Mutating a minibinder against a BppU N-terminal domain-containing protein

The target is a BppU N-terminal domain-containing protein: MAGLHNVEIIQGSTFTLEIQWKDASDTPISLDGMLINMQIRKSFEDNDTPLIDLSLGNGITYTGDIGGMIITIPANITRNLKQSTAKYDIEITNGDQVINLLRGNVNIIGEITR

The starting minibinder is: MKFEYEMEFDGNSFKVTVDSSKNKYTLIIEQLDDDDDDSKKSLTIIYFENGSSIVIINDEKFIPDEELIEKAREKTKKIIKELQ

Predicted complex (target, then binder):
């Protein structure tokens, strides 16, 4: 069952989201050998192109802490996003298992200062 | 079940917001004593039914402190138990 967490992206500002994943013993879970993907879409319908499509090494990096990842969308990309409400999820692939780690709404807010 | 409380830690004040349902709960820990015009200094922790968790930091200036998190978790469990 995915965690539910809503985020805001301000047009023209760098967006960051830092996450650490822990097991039932409160121990950080190693991400070594896992695939990490994040998409932002206006809808879940098949014929939509994602607004944002991130992966490990492309907008997602390790934090240096076990189980830690940081999602970054640079300002030159967020500037081109239209004001809207969208949805995202973060998916972890570990061998044969695919886990939806986190999902929620993305509120894309217009810049006032330009 | 939704509730909130305030706590002190390391000279700072925090508000903890709890949203609990079906053996899963979310803590939002917000630092109250920062008047930066744009500050969203908060930490979100999602505890799943199996006991695993996700710690989410939206502001790079909010450094998660394991002792703060543990104190918030302990107080949250106590309040949930009292409300049952």
């Amino acid at each position: 069952m995915a965690g539910l967490h809503n985020v805001e992206i301000i047009q023209g500002s760098t967006f960051t989201l830092e996450i650490q994943w822990k097991d039932a013993s409160d121990t950080p879970i190693s991400l070594d050998g896992m695939l990490i993907n994040m998409q932002i879409r206006k809808s879940f319908e098949d014929n939509d192109t994602p607004l944002i499509d991130l992966s490990l090494g492309n907008g997602i990096t390790y934090t240096g802490d076990i189980g830690g990842m940081i999602i970054t969308i640079p300002a030159n990309i967020t500037r081109n996003l239209k004001q809207s409400t969208a949805k995202y999820d973060i998916e972890i692939t570990n061998g044969d298992q695919v886990i939806n780690l986190l999902r929620g709404n993305v509120n894309i807010i217009g810049e006032i200062t330009r | 079940m939704k509730f909130e409380y305030e706590m002190e830690f390391d000279g700072n004040s925090f508000k903890v917001t709890v949203d609990s349902s079906k053996n899963k709960y979310t803590l939002i820990i917000e630092q109250l004593d920062d008047d930066d015009d744009d500050s969203k200094k908060s930490l979100t922790i999602i505890y799943f039914e199996n006991g695993s968790s996700i710690v989410i930091i939206n502001d790079e200036k909010f450094i998660p402190d394991e002792e703060l998190i543990e104190k918030a978790r302990e107080k949250t469990k106590k309040i949930i138990k009292e409300l049952q």

Every structure here is predicted, and every verdict on binding is computed from those structures rather than measured.

For this binder, D59N is predicted to be binding-neutral. Position 59 sits in a loop, where neither aspartate nor its uncharged counterpart asparagine keeps a steady contact with the target. The starting design stays.

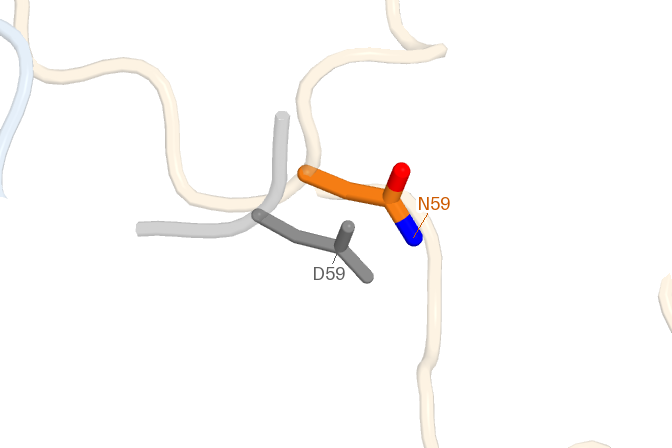
D59N, with the old side chain in gray and the new one in orange; target residues, blue in these close-ups, are too distant to appear here. The close-ups each come from a single predicted structure, whose polar contacts are dashed; the description keeps to bonds found in a majority of the models.

With F48V in place, predicted binding falls sharply. The phenylalanine, on the binder's fourth strand, rests against the target's A2 and G3, while the variant has no reliable docked position. Such small residues leave backbone exposed for a broad ring to cover, and valine is probably too short to do the same. F48 stays.

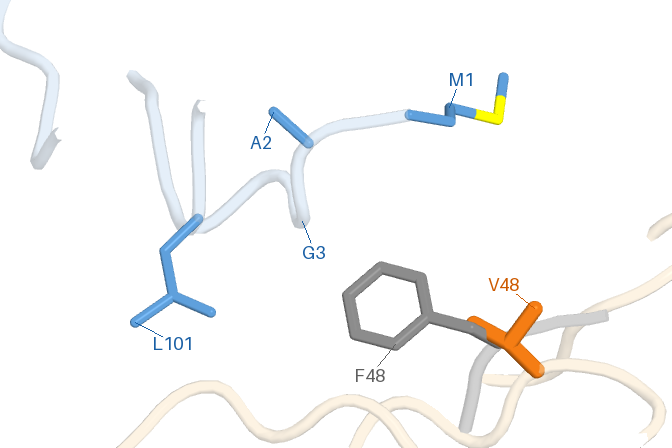
F48V overlaid on the earlier pose, beside target M1, A2, G3 and L101.

When D35Y is applied, predicted binding is essentially unchanged. This loop position has no lasting target contact as either aspartate or tyrosine. Elsewhere, binder V55 picks up a contact with target K22, to no clear benefit, and the mutation is not kept.

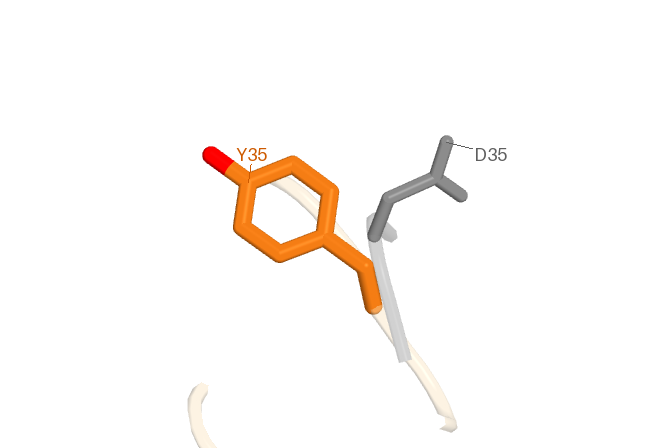
D35Y, with the old binder overlaid on the new pose and no target residue near enough to draw.

For this binder, L43M+S52E+D59N is predicted to help binding. On the fifth strand, serine 52 lies against target D23; the longer glutamate keeps that contact and adds a hydrogen bond to target W21. Positions 43, on the fourth strand, and 59 do not engage the target before or after, so the new bond is the likeliest explanation, though S52E is not tested alone. Binder E66 also ends up near the like-charged target D26. This variant becomes the best design so far, and all three mutations carry forward.

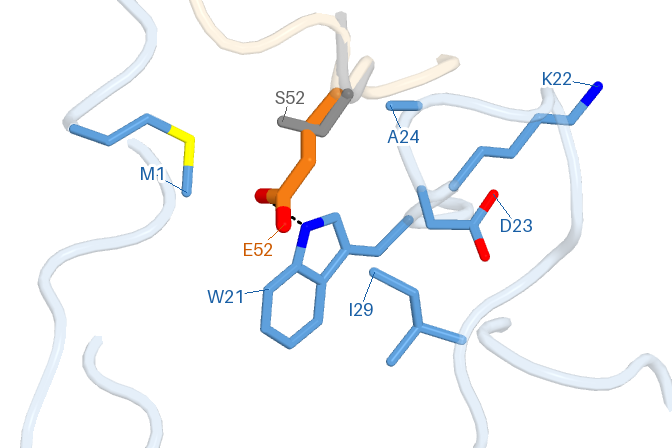
S52E among target residues including W21, K22 and D23.

With I46Y in place, predicted binding falls. The isoleucine on the fourth strand sits against target G3. Tyrosine instead touches target L4 and H5, hydrogen bonding to H5 and the L4 backbone, while binder K24 loses its hydrogen bond to the backbone of target A2. The larger ring may disturb the close fit around G3 by more than its new bonds repay. I46 stays.

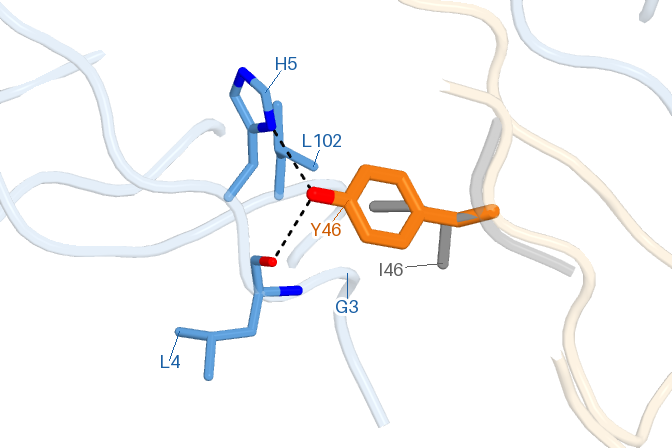
I46Y beside target G3, L4, H5 and L102.

When T44N+E52H+S53D is applied, binding is expected to weaken greatly. In the best design so far, T44 on the fourth strand grazes target H5, E52 bonds to target W21, and S53 pairs its backbone with target K22. The variant cannot be placed with confidence and is dropped. Aspartate is a poor strand former and could upset that pairing, but any of the three mutations may be responsible.

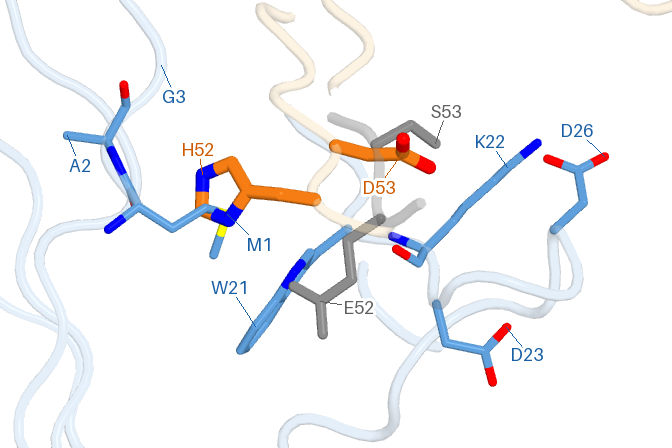
E52H and S53D overlaid on the earlier pose, near target residues including W21, K22, D23 and D26.

For this binder, F48V+G51A+S53L is predicted to hinder binding severely. The ring covering target M1, A2 and G3 is lost, bulk is added at two positions on the fifth strand, and no dependable complex emerges. F48V is very damaging alone, so this rejected variant says little about the other two mutations.

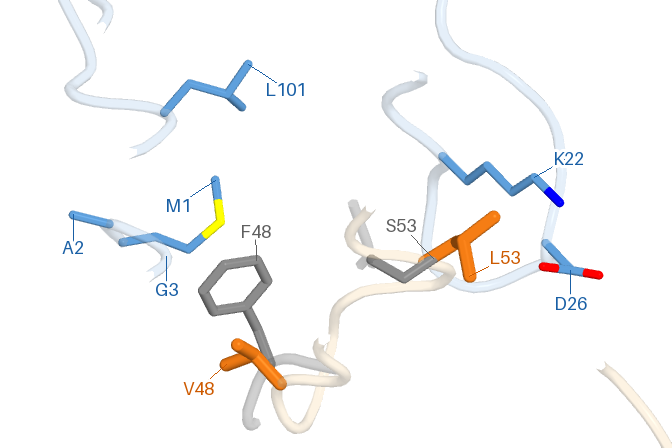
S53L and F48V overlaid on the earlier pose, near target residues including M1, A2, G3 and K22.

With G51V in place, modelled binding drops steeply. G51, on the fifth strand, only brushes target D23 and A24, yet the valine variant has no convincing bound arrangement. Those light contacts hardly explain the loss. Glycine may allow a backbone shape or a close approach that a branched side chain cannot, and it is retained.

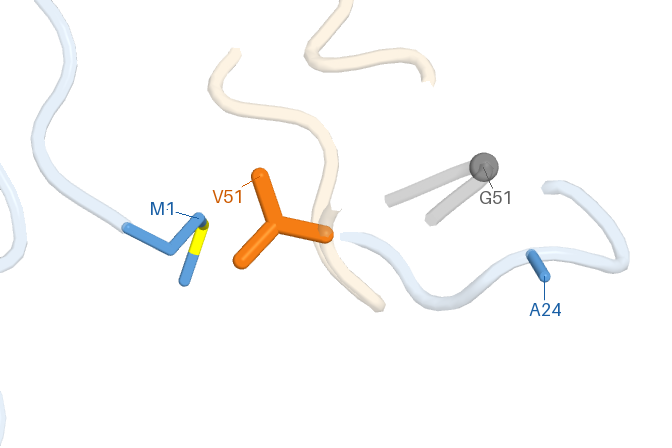
G51V overlaid on the earlier pose, with target M1 and A24.

When F48V+E52K+E66Q is applied, the predicted hold on the target weakens drastically. E66Q removes a negative charge from the first helix near target D26, which sounds useful. But E52K reverses the charge of the residue bonding to target W21, and F48V could account for the loss by itself. The variant has no trustworthy placement from which to read new contacts, and it is set aside.

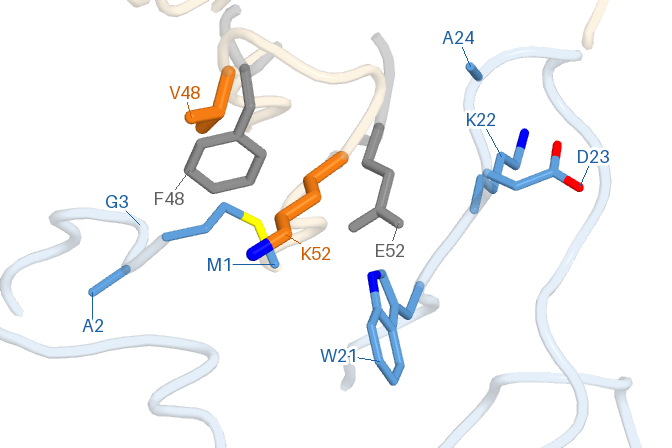
E52K and F48V overlaid on the earlier pose, with target M1 to G3 and W21 to A24.

For this binder, K24V+S53D+I54M is computed to hinder binding heavily. Beforehand, K24 on the third strand bonds to the backbone of target A2, S53 pairs with target K22, and I54 leans on target L101. Afterwards the docking is uncertain. Valine cannot make lysine's side-chain bond, and the other two mutations may loosen the fifth strand. S53D has now appeared in two large losses, though never alone. None of the three is kept.

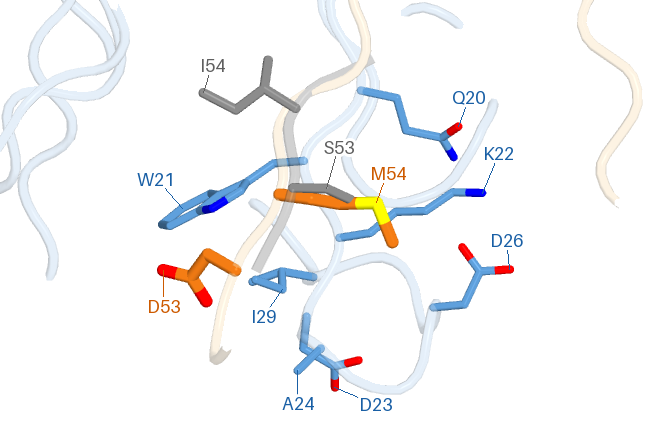
I54M and S53D with target Q20 to A24, D26 and I29.

With K24R+G51T+I54V in place, predicted binding falls a long way. Arginine keeps the charge near target A2, and valine trims just one carbon from the side chain touching target L101, yet no reliable complex results. G51T is the natural suspect, since threonine branches much as valine does in G51V, but the effects cannot be separated. The variant is discarded.

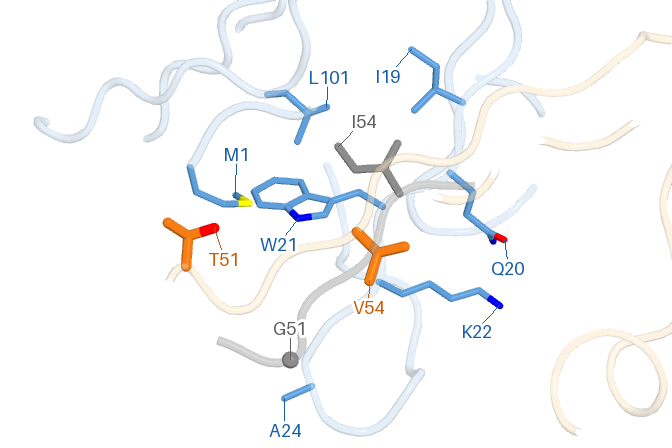
I54V and G51T overlaid on the earlier pose, near target residues including I19, W21, A24 and L101.

When E66R is applied, binding is expected to stay about the same. On the first helix, arginine turns a like-charge encounter with target D26 into a salt bridge. That looks like a gain, but charge pairs exposed to water often contribute little, which may be the case here. E66 stays.

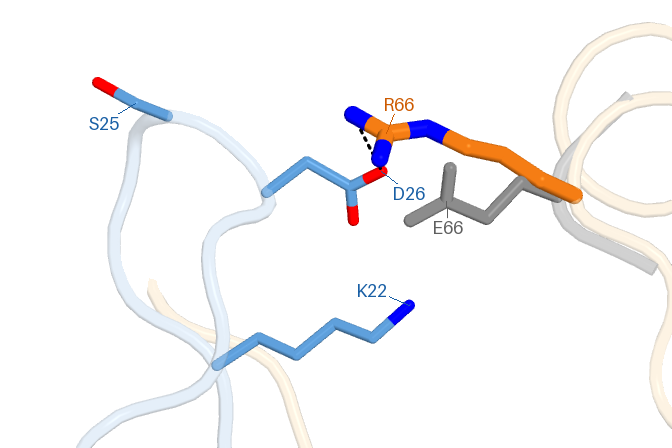
E66R with target K22, S25 and D26.

For this binder, K22P is predicted to make little difference to binding. The binder's own K22 lies in a loop, and neither it nor proline holds on to the target. Nearby, binder K24 loses its hydrogen bond to target A2, which suggests that this bond is dispensable and is unlikely to explain the I46Y result alone. The proline is not carried forward.

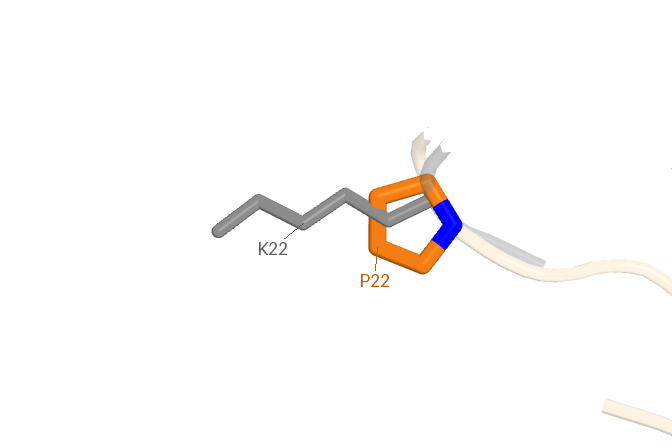
K22P in the binder, with no target residue close enough to show.

With P64K in place, predicted binding rises. The loop proline has no steady partner, whereas lysine hydrogen bonds to target Q20 and forms a salt bridge with target D65. Binder I56 also gains a contact with target L17. The long, positive side chain seems well suited to this polar, acidic patch, and removing proline may also let the loop adjust. This is now the best design so far.

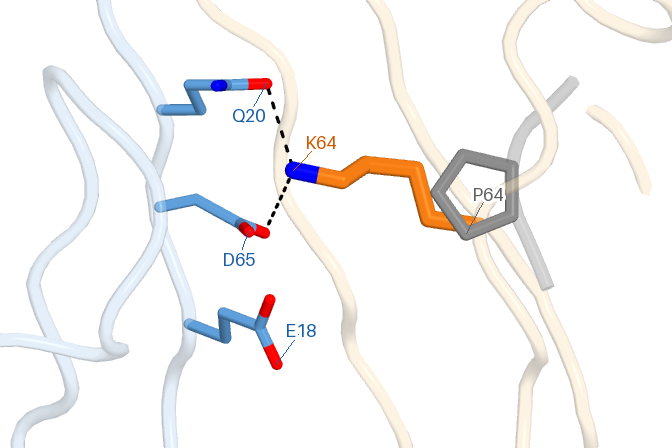
P64K with target E18, Q20 and D65.

When I57L is applied, modelled binding holds roughly steady. Both residues lie against target E18 and make the same backbone hydrogen bond to it from the fifth strand, which probably explains the tolerance. Binder I56 loses its contact with target L17 at no evident cost. I57 stays.

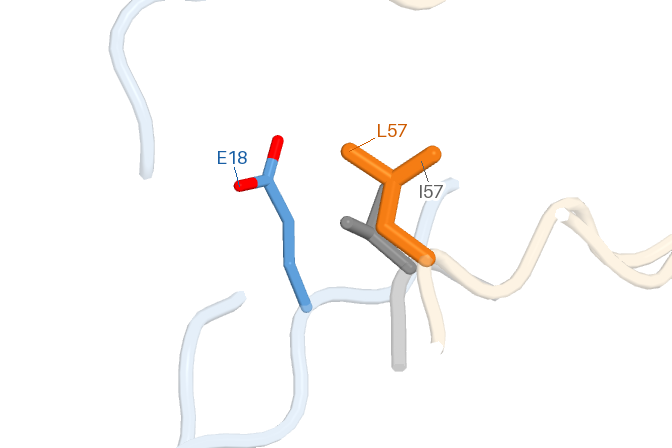
I57L beside target E18.

For this binder, Q31N is computed to be binding-neutral. Neither side chain at this third-strand position keeps in touch with the target. Elsewhere, binder N59 gains backbone hydrogen bonding with target T16, while binder I57 stops packing against target E18. These shifts may offset each other or simply matter little, and the mutation is not adopted.

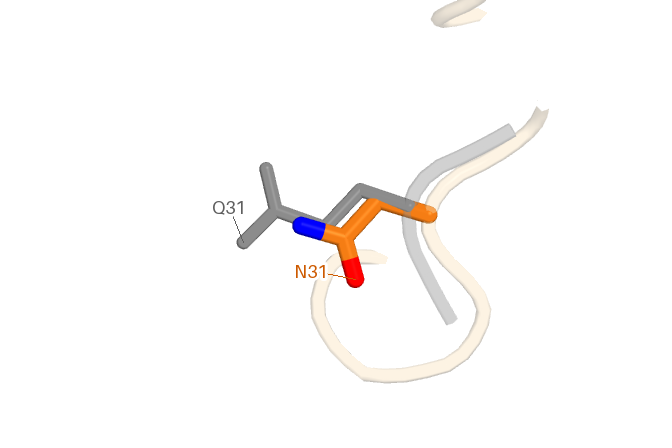
Q31N, with no target residue near enough to appear.

The best design overall carries L43M+S52E+D59N+P64K and is predicted, with a confidently modelled interface, to bind better than the start: MKFEYEMEFDGNSFKVTVDSSKNKYTLIIEQLDDDDDDSKKSMTIIYFENGESIVIINNEKFIKDEELIEKAREKTKKIIKELQ

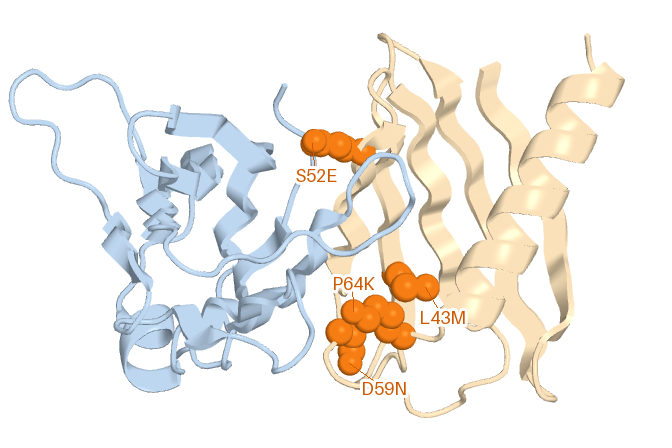
The whole final complex, with the target in pale blue, the binder in pale orange and the side chains that differ from the start as orange spheres.

For this target, the predictions favor a binder that pairs with its strand, with the backbones of binder S53, V55 and I57 bonding to target K22, Q20 and E18. Hydrophobic side chains lie in between: binder I54 meets target L101, and binder I56 meets target H5, L17 and L102. Position 57 accepts isoleucine or leucine. Over the target's first few residues, the models prefer phenylalanine at binder position 48 and isoleucine at 46, and they call for glycine at 51.

Around that core, the predictions favor long polar side chains: lysine at 64 for target Q20 and D65, and probably glutamate at 52 for target W21. They argue against shrinking F48 to valine, enlarging I46 to tyrosine, putting a branched residue at 51 and, less certainly, putting aspartate at 53. Little is predicted to come from mutating positions that remain out of contact, or from reversing the charge at 66.